Interviewer: The target is 2-amino-4-hydroxy-6-hydroxymethyldihydropteridine pyrophosphokinase from Alphaproteobacteria, with this sequence: MSAHRYLVALGSNMRVPGIGGPHAVITAALEALEEAGVAVEAVSPILSTAPIGPSQRRYANAAALVSSDLDPENLLSRAQTIERAFGRRRQGQRWRGRPLDIDLILWDGGVVLSDRLTIPHPAFRTRSFVLAPAAAIAPHWRDPFTGRTLRQLSTRLTAPRPLPRARHTNRVEAARVGP

The starting design is a 71-residue minibinder: SEEAEIDALYEEFVELYEEFAARRARRRRRGGGDHDDDDDADVVERIFEAMVEVAARLLRLARRIRRRRRR

Predicted structure:
Amino acid sequence: MSAHRYLVALGSNMRVPGIGGPHAVITAALEALEEAGVAVEAVSPILSTAPIGPSQRRYANAAALVSSDLDPENLLSRAQTIERAFGRRRQGQRWRGRPLDIDLILWDGGVVLSDRLTIPHPAFRTRSFVLAPAAAIAPHWRDPFTGRTLRQLSTRLTAPRPLPRARHTNRVEAARVGP
Amino acid sequence: SEEAEIDALYEEFVELYEEFAARRARRRRRGGGDHDDDDDADVVERIFEAMVEVAARLLRLARRIRRRRRR
């Protein structure tokens, strides 16, 4: 069959007038994907940052498994159209952040390397706000570059990490680390 | 070890990607038609070619490991 399956990451750190805060933005984005013909097969819990700390910005992150007849480049274009629609109300005003990010993380067809699109997404392996939700809904999907599953990658990211062997200045946890 | 080689190549790929993305973003902000854009375009293309080469090395290494596991 011609359907493609993708793991996508959704993020929002801004309120969108008429929709709401970041959590509502993620929900609305999933609905927009469905309306655009991209079937949403699974959605992770939405991770939200509590508004604690004086300068902390609220954000929301989720992962979704989607299917579509669109190939990777066309899915990217569709996601960008949705992102733009969420920001269109501000065409007369400058906007520093984007109210919605939709990133293509993995594709069941493998690797994409083009001037507009890189799958696997290069930064996903170090982002817990991507890996944790992704592993919750697709723990057995593999990263073709490392051969590791999303579960394995998520575990590696959260495991205690030894300090580098190189000489290092004192850090908040330096008392716990040997040479 | 082969795992250390994968991790090193992956880090190289990420560094190249970040350079590629940063330069592409600068070119979009400048717009077209500038004389100096030719040098930037060459650099962006060379970085992309390096990304493709590193990715190919990663895929070959991952395949070699799987073959040695006799599947």

Where do they meet?

Designer: Two binder helices cover a site made mostly of loops and strands. It offers nonpolar surface at the target's V111, L113, P122, P144 and F145, and charges at D115, R125, R148 and R156. Every residue I mention above 100 is the target's, and the rest are the binder's. All structures and binding effects here are computed predictions, not experimental findings.

Interviewer: Take F to M at position 13 with Y to E at position 17, both in the first helix. F13 rests against L113, T118, P122 and F145, and Y17 against T118 and P122. Would this mutant bind more weakly or more strongly than the starting design?

Designer: More weakly, the prediction says, and it has no reliable pose. Removing two rings and putting a charge beside a proline probably spoils the packing, though I can't divide the blame.

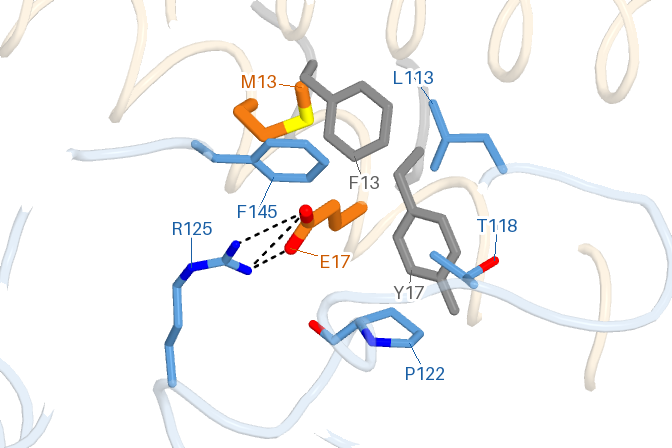
F to M at position 13 and Y to E at position 17 near L113, T118, P122 and F145, with old side chains gray, new ones orange and target residues blue. Throughout, dashed lines are the polar contacts of just the one model drawn; some don't hold up in repeat predictions, and the text doesn't count them.

Interviewer: Which way does affinity move with Y to I at position 17 alone, replacing that ring on T118 and P122?

Designer: Downward, in the model, with no trustworthy placement. Isoleucine is hydrophobic, but its branched shape may fit where a flat ring lies rather poorly.

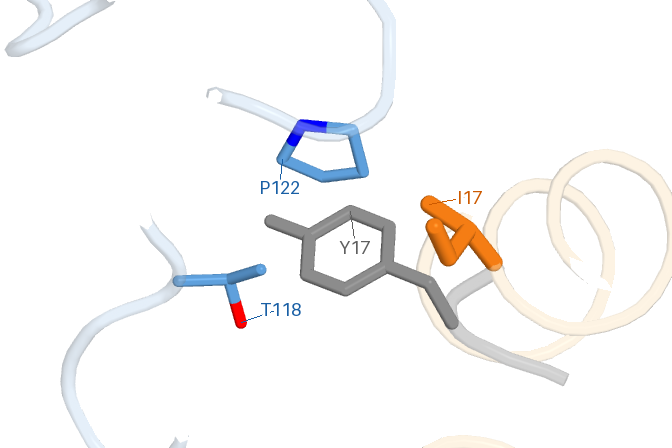
Y to I at position 17, beside T118 and P122.

Interviewer: What happens with F to L at position 13 plus A to N at position 55? F13 and the second helix's A55 both touch F145.

Designer: Predicted affinity falls, and the pose is uncertain. Leucine covers less surface, and asparagine brings a larger, polar group to a nonpolar contact. Either could be responsible.

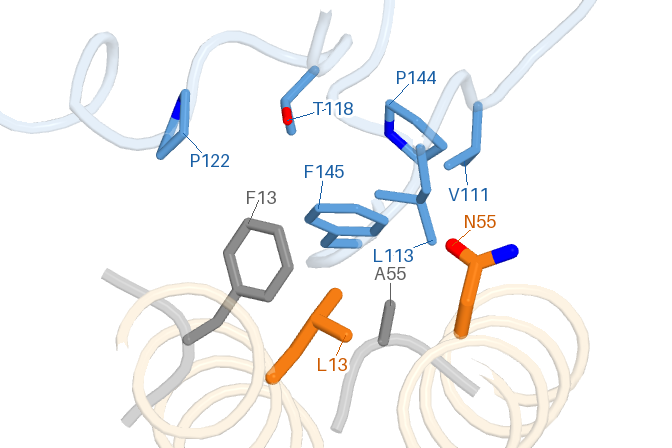
F to L at position 13 and A to N at position 55, with L113, P122, P144 and F145.

Interviewer: Consider F to A at position 48, where the second helix leans on L113 and S114. Does it raise, lower or preserve binding?

Designer: It lowers predicted binding, leaving no dependable pose. A methyl group presumably cannot fill the space the ring occupies.

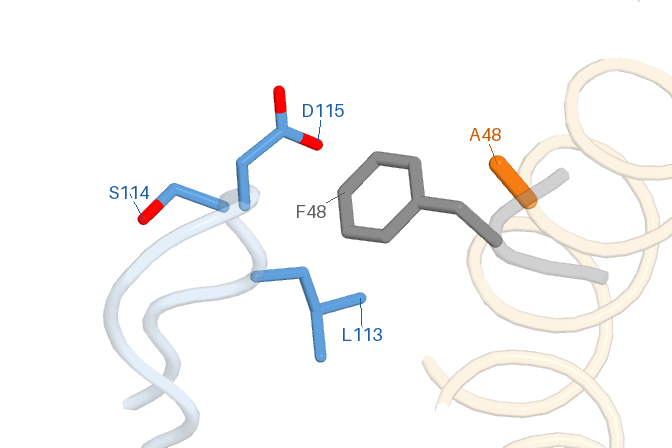
F to A at position 48, near L113, S114 and D115.

Interviewer: How do E to D at position 3 and D to Q at position 7 change binding? E3 just grazes R148, while D7 forms salt bridges with R148 and R156.

Designer: They erode it in the prediction, and the arrangement becomes unclear. I suspect the loss of a negative charge facing two arginines, but this pair doesn't isolate that.

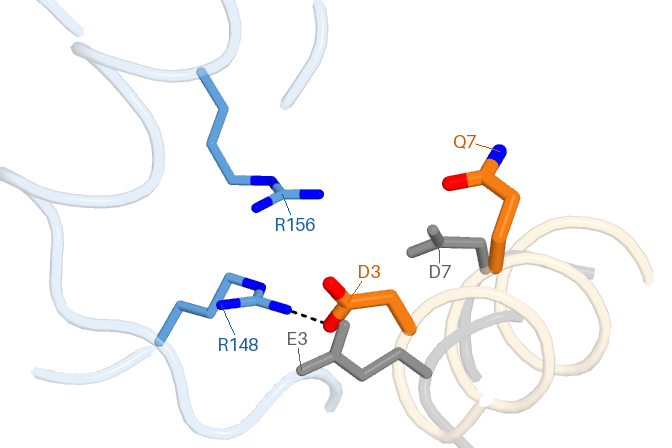
E to D at position 3 and D to Q at position 7, with R148 and R156.

Interviewer: Would F to E at position 13, amid L113, T118, P122 and F145, bind more weakly or more strongly?

Designer: More weakly, by prediction, without a settled pose. Burying a carboxylate among mostly nonpolar groups costs it its water and probably offers little in return.

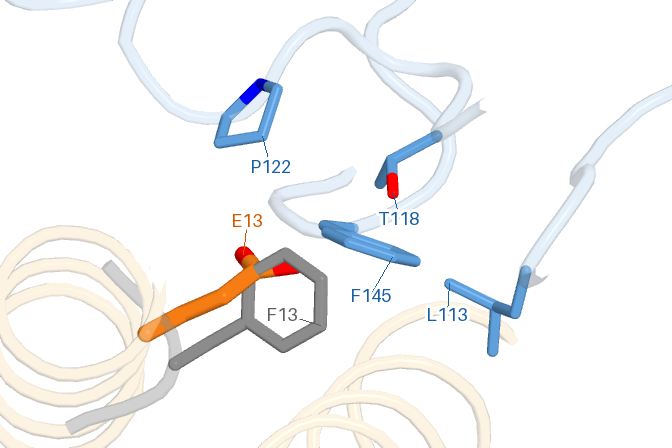
F to E at position 13, among L113, T118, P122 and F145.

Interviewer: Y10 lies against R125 and hydrogen-bonds to it and to the P122 backbone. Where does affinity go with Y to F at position 10?

Designer: Computed affinity goes down, and no convincing pose emerges. Only the hydroxyl is removed, so this spot may prefer a side chain with a polar end.

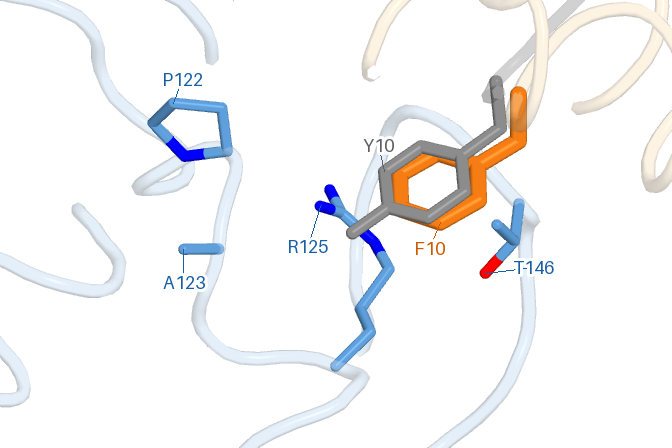
Y to F at position 10, near P122, R125 and T146.

Interviewer: What happens with F to Y at position 48, the ring on L113 and S114?

Designer: Predicted affinity drops, and the placement is doubtful. The added hydroxyl may be crowded or lack a partner. With alanine also losing, both size and nonpolar character seem to matter here.

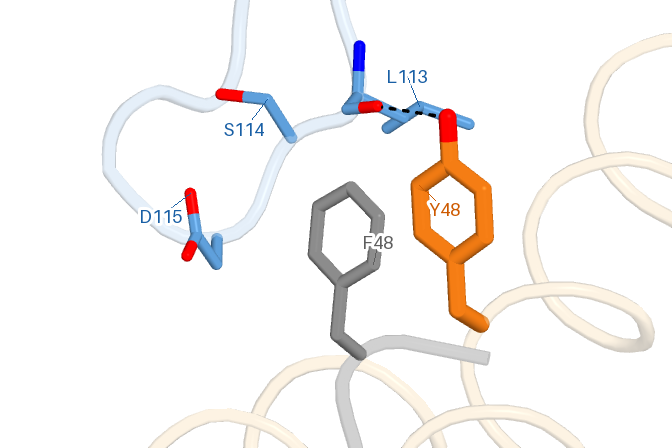
F to Y at position 48, beside L113, S114 and D115.

Interviewer: Consider L to K at position 58 with A to V at position 62. L58 sits against F145, and A62 brushes P144. Is binding raised, lowered or preserved?

Designer: Lowered, according to the model, which cannot place this mutant securely. Lysine brings charge to a hydrophobic contact, and valine may crowd the loop, but their effects aren't separable. The starting sequence remains the working design.

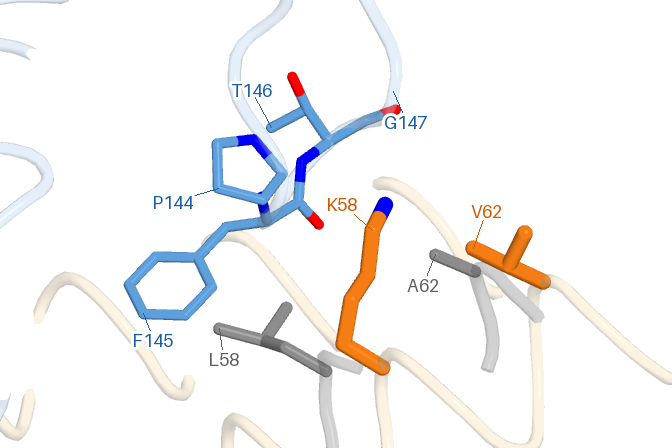
L to K at position 58 and A to V at position 62, laid onto the earlier design's pose near P144 and F145.

Interviewer: How does L to M at position 58, by itself, change binding at that F145 contact?

Designer: It boosts predicted binding, and this becomes the working design. M58 still presses on F145, and its flexible, sulfur-containing chain may fit the ring better. Elsewhere, Y10 loses its hydrogen bond to R125, so that bond appears dispensable.

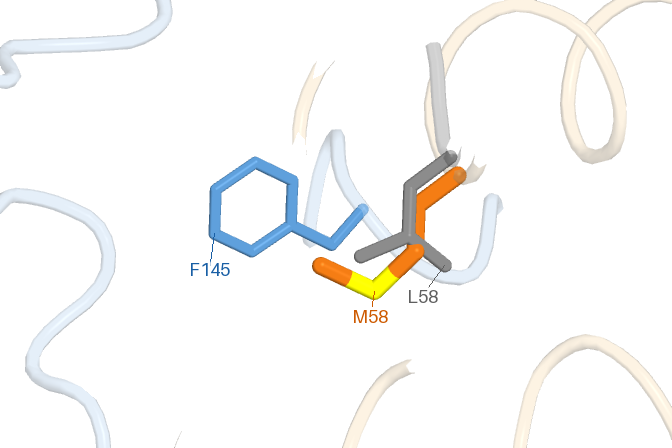
L to M at position 58, next to F145.

Interviewer: R24, in the first helix, hydrogen-bonds to the D115 backbone. Would R to H at position 24 bind more weakly or more strongly than this new working design?

Designer: Much more weakly, the model predicts. H24 hardly reaches D115, and the hydrogen bond is gone. Arginine's length probably matters, and its charge may help near an aspartate.

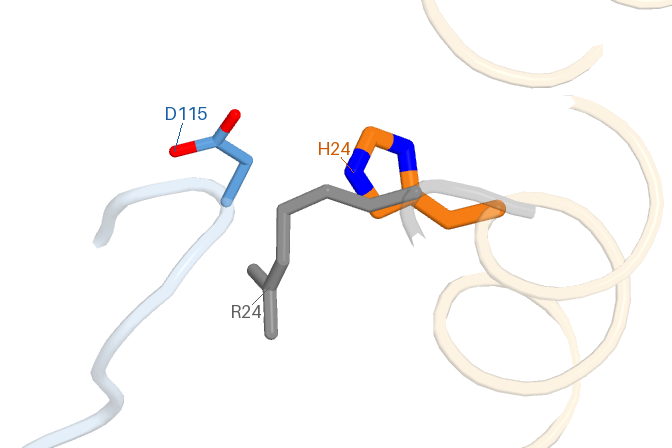
R to H at position 24, near D115.

Interviewer: In the working design, D7 forms salt bridges with R125, R148 and R156. Which way does affinity move with D to Q at position 7 alone?

Designer: Sharply downward in the prediction, with no credible pose. This time the mutation is isolated. A neutral amide can hydrogen-bond but cannot offset an arginine cluster's charge, which likely explains the loss.

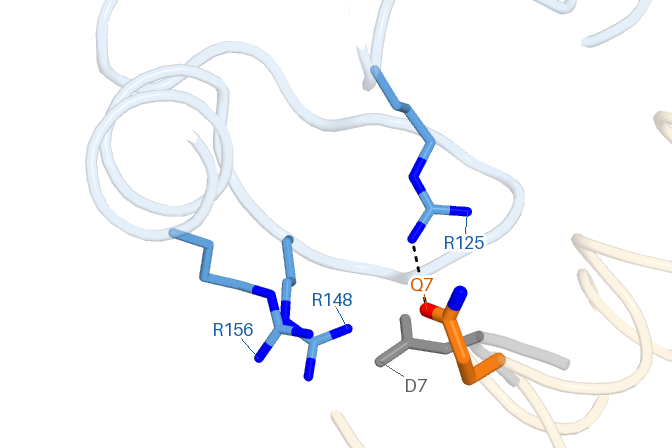
D to Q at position 7, facing R125, R148 and R156.

Interviewer: What happens with E to Q at position 3, which has only glancing contact with R148?

Designer: Predicted affinity falls a long way. Yet Q3 hydrogen-bonds to the T146 backbone and lies against R148, so the contacts don't explain it. Perhaps negative charge near the arginines helps even without a close pairing.

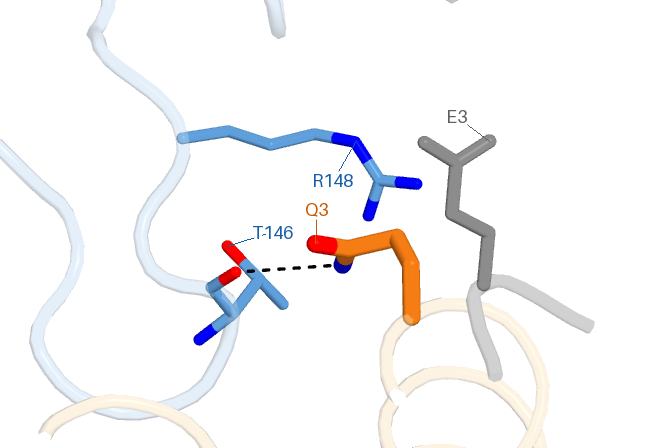
E to Q at position 3, with T146 and R148.

Interviewer: Consider R to L at position 24, the residue bonded to the D115 backbone. Does it raise, lower or preserve binding?

Designer: It lowers computed binding greatly and leaves the pose unresolved. Leucine's side chain cannot donate a hydrogen bond. Like histidine, it seems to lack the long, charged reach this position needs.

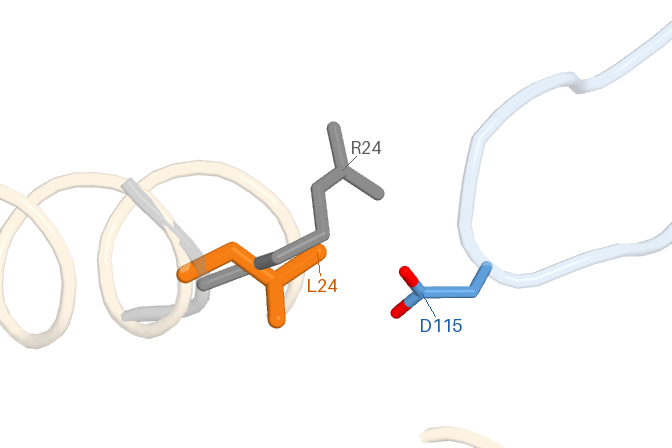
R to L at position 24, laid onto the earlier design's pose beside D115.

Interviewer: E11, in the first helix, has no lasting contact with the target. How does E to D at position 11 change binding?

Designer: It strengthens predicted binding and joins M58 in the working design. D11 forms a salt bridge with R125. The charge is unchanged, so the shorter chain probably positions it better.

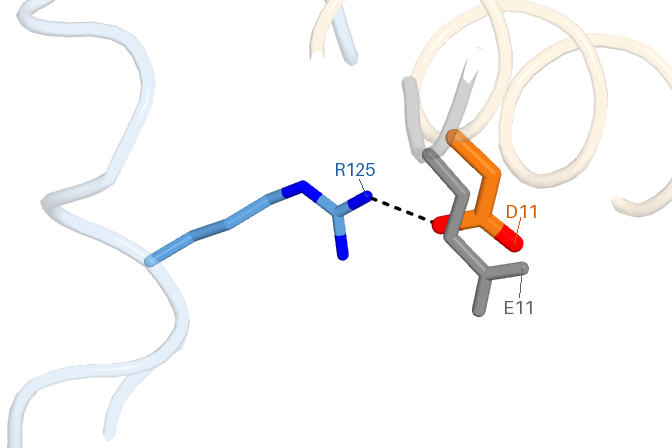
E to D at position 11, near R125.

Interviewer: Y10 now lies against R125, F145 and T146. Would Y to Q at position 10 bind more weakly or more strongly?

Designer: More strongly, the prediction says, so it carries forward. Q10 keeps contact with R125, while E3 gains a salt bridge with R148 and D11 loses its bridge to R125. A slimmer polar residue may let the helix settle differently. That fits phenylalanine's loss, since it keeps the bulk without the polarity, although it is tested in an earlier background.

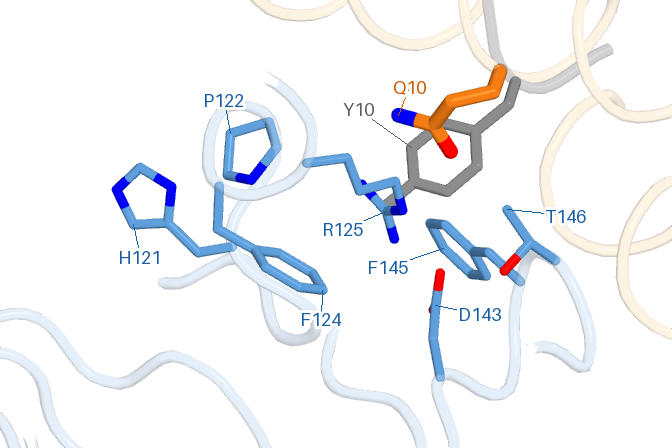
Y to Q at position 10, with P122, R125, F145 and T146.

Interviewer: Where does affinity go with Y to H at position 17 plus A to N at position 62? Y17 rests on T118 and P122, and A62 skims the loop from P144 to G147.

Designer: Upward, in the model, and both enter the working design. H17 keeps those contacts and adds a hydrogen bond to T118. N62 hydrogen-bonds to the P144 backbone, and V52 picks up contact with L113. Histidine retains the flat ring that isoleucine and glutamate lack, and asparagine suits an available backbone group, but neither can take the credit alone.

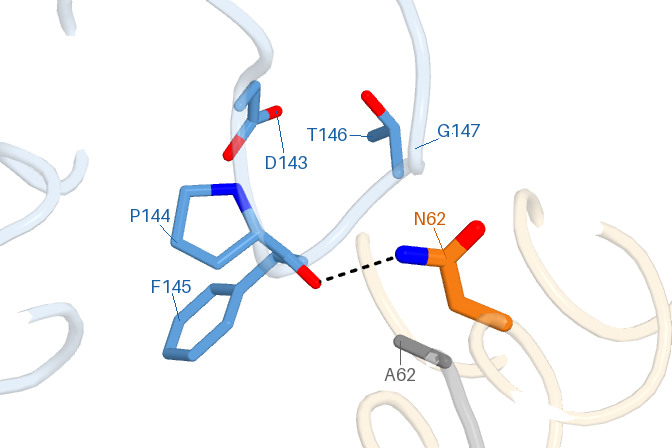
A to N at position 62, beside the target loop from D143 to G147.

Interviewer: Which design comes out best overall?

Designer: That one, carrying Q10, D11, H17, M58 and N62. It is predicted to bind far better than the start, with a confidently modelled interface. Its sequence is: SEEAEIDALQDEFVELHEEFAARRARRRRRGGGDHDDDDDADVVERIFEAMVEVAARMLRLNRRIRRRRRR

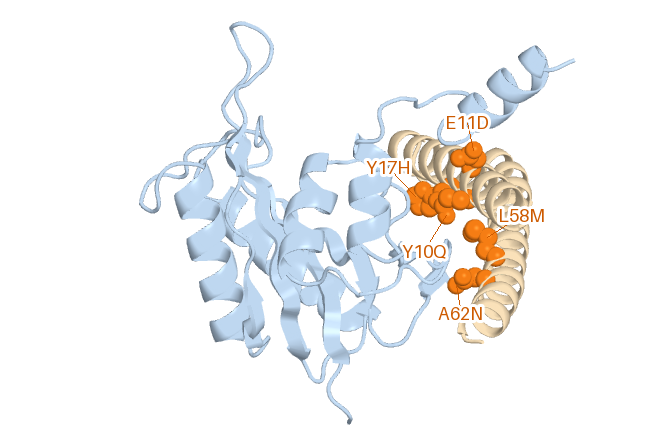
The whole final complex, with the target pale blue, the binder pale orange and side chains that differ from the start as orange spheres.

Interviewer: So what does this target want from a binder?

Designer: The predictions favor a hydrophobic center: F13 against L113, T118 and F145, F48 against L113 and S114, and M58 against F145. V52, A55 and L59 extend that surface, with I6 on T146 and F20 on D115, though none of those is tested alone.

Around it, they favor D7 facing R148 and R156, an acid at position 3, and a long R24 reaching the D115 backbone. They prefer glutamine at 10 and aspartate at 11, although D11's salt bridge doesn't persist. A hydrogen-bonding ring at 17 and an amide at 62 are favored as a pair.

They disfavor neutralizing positions 3 or 7, shortening R24, putting an acid at 13, shrinking F48 or adding a hydroxyl to it, and using phenylalanine at 10 or isoleucine at 17. On this arginine-rich site, extra contacts are not expected to make up reliably for a lost charge.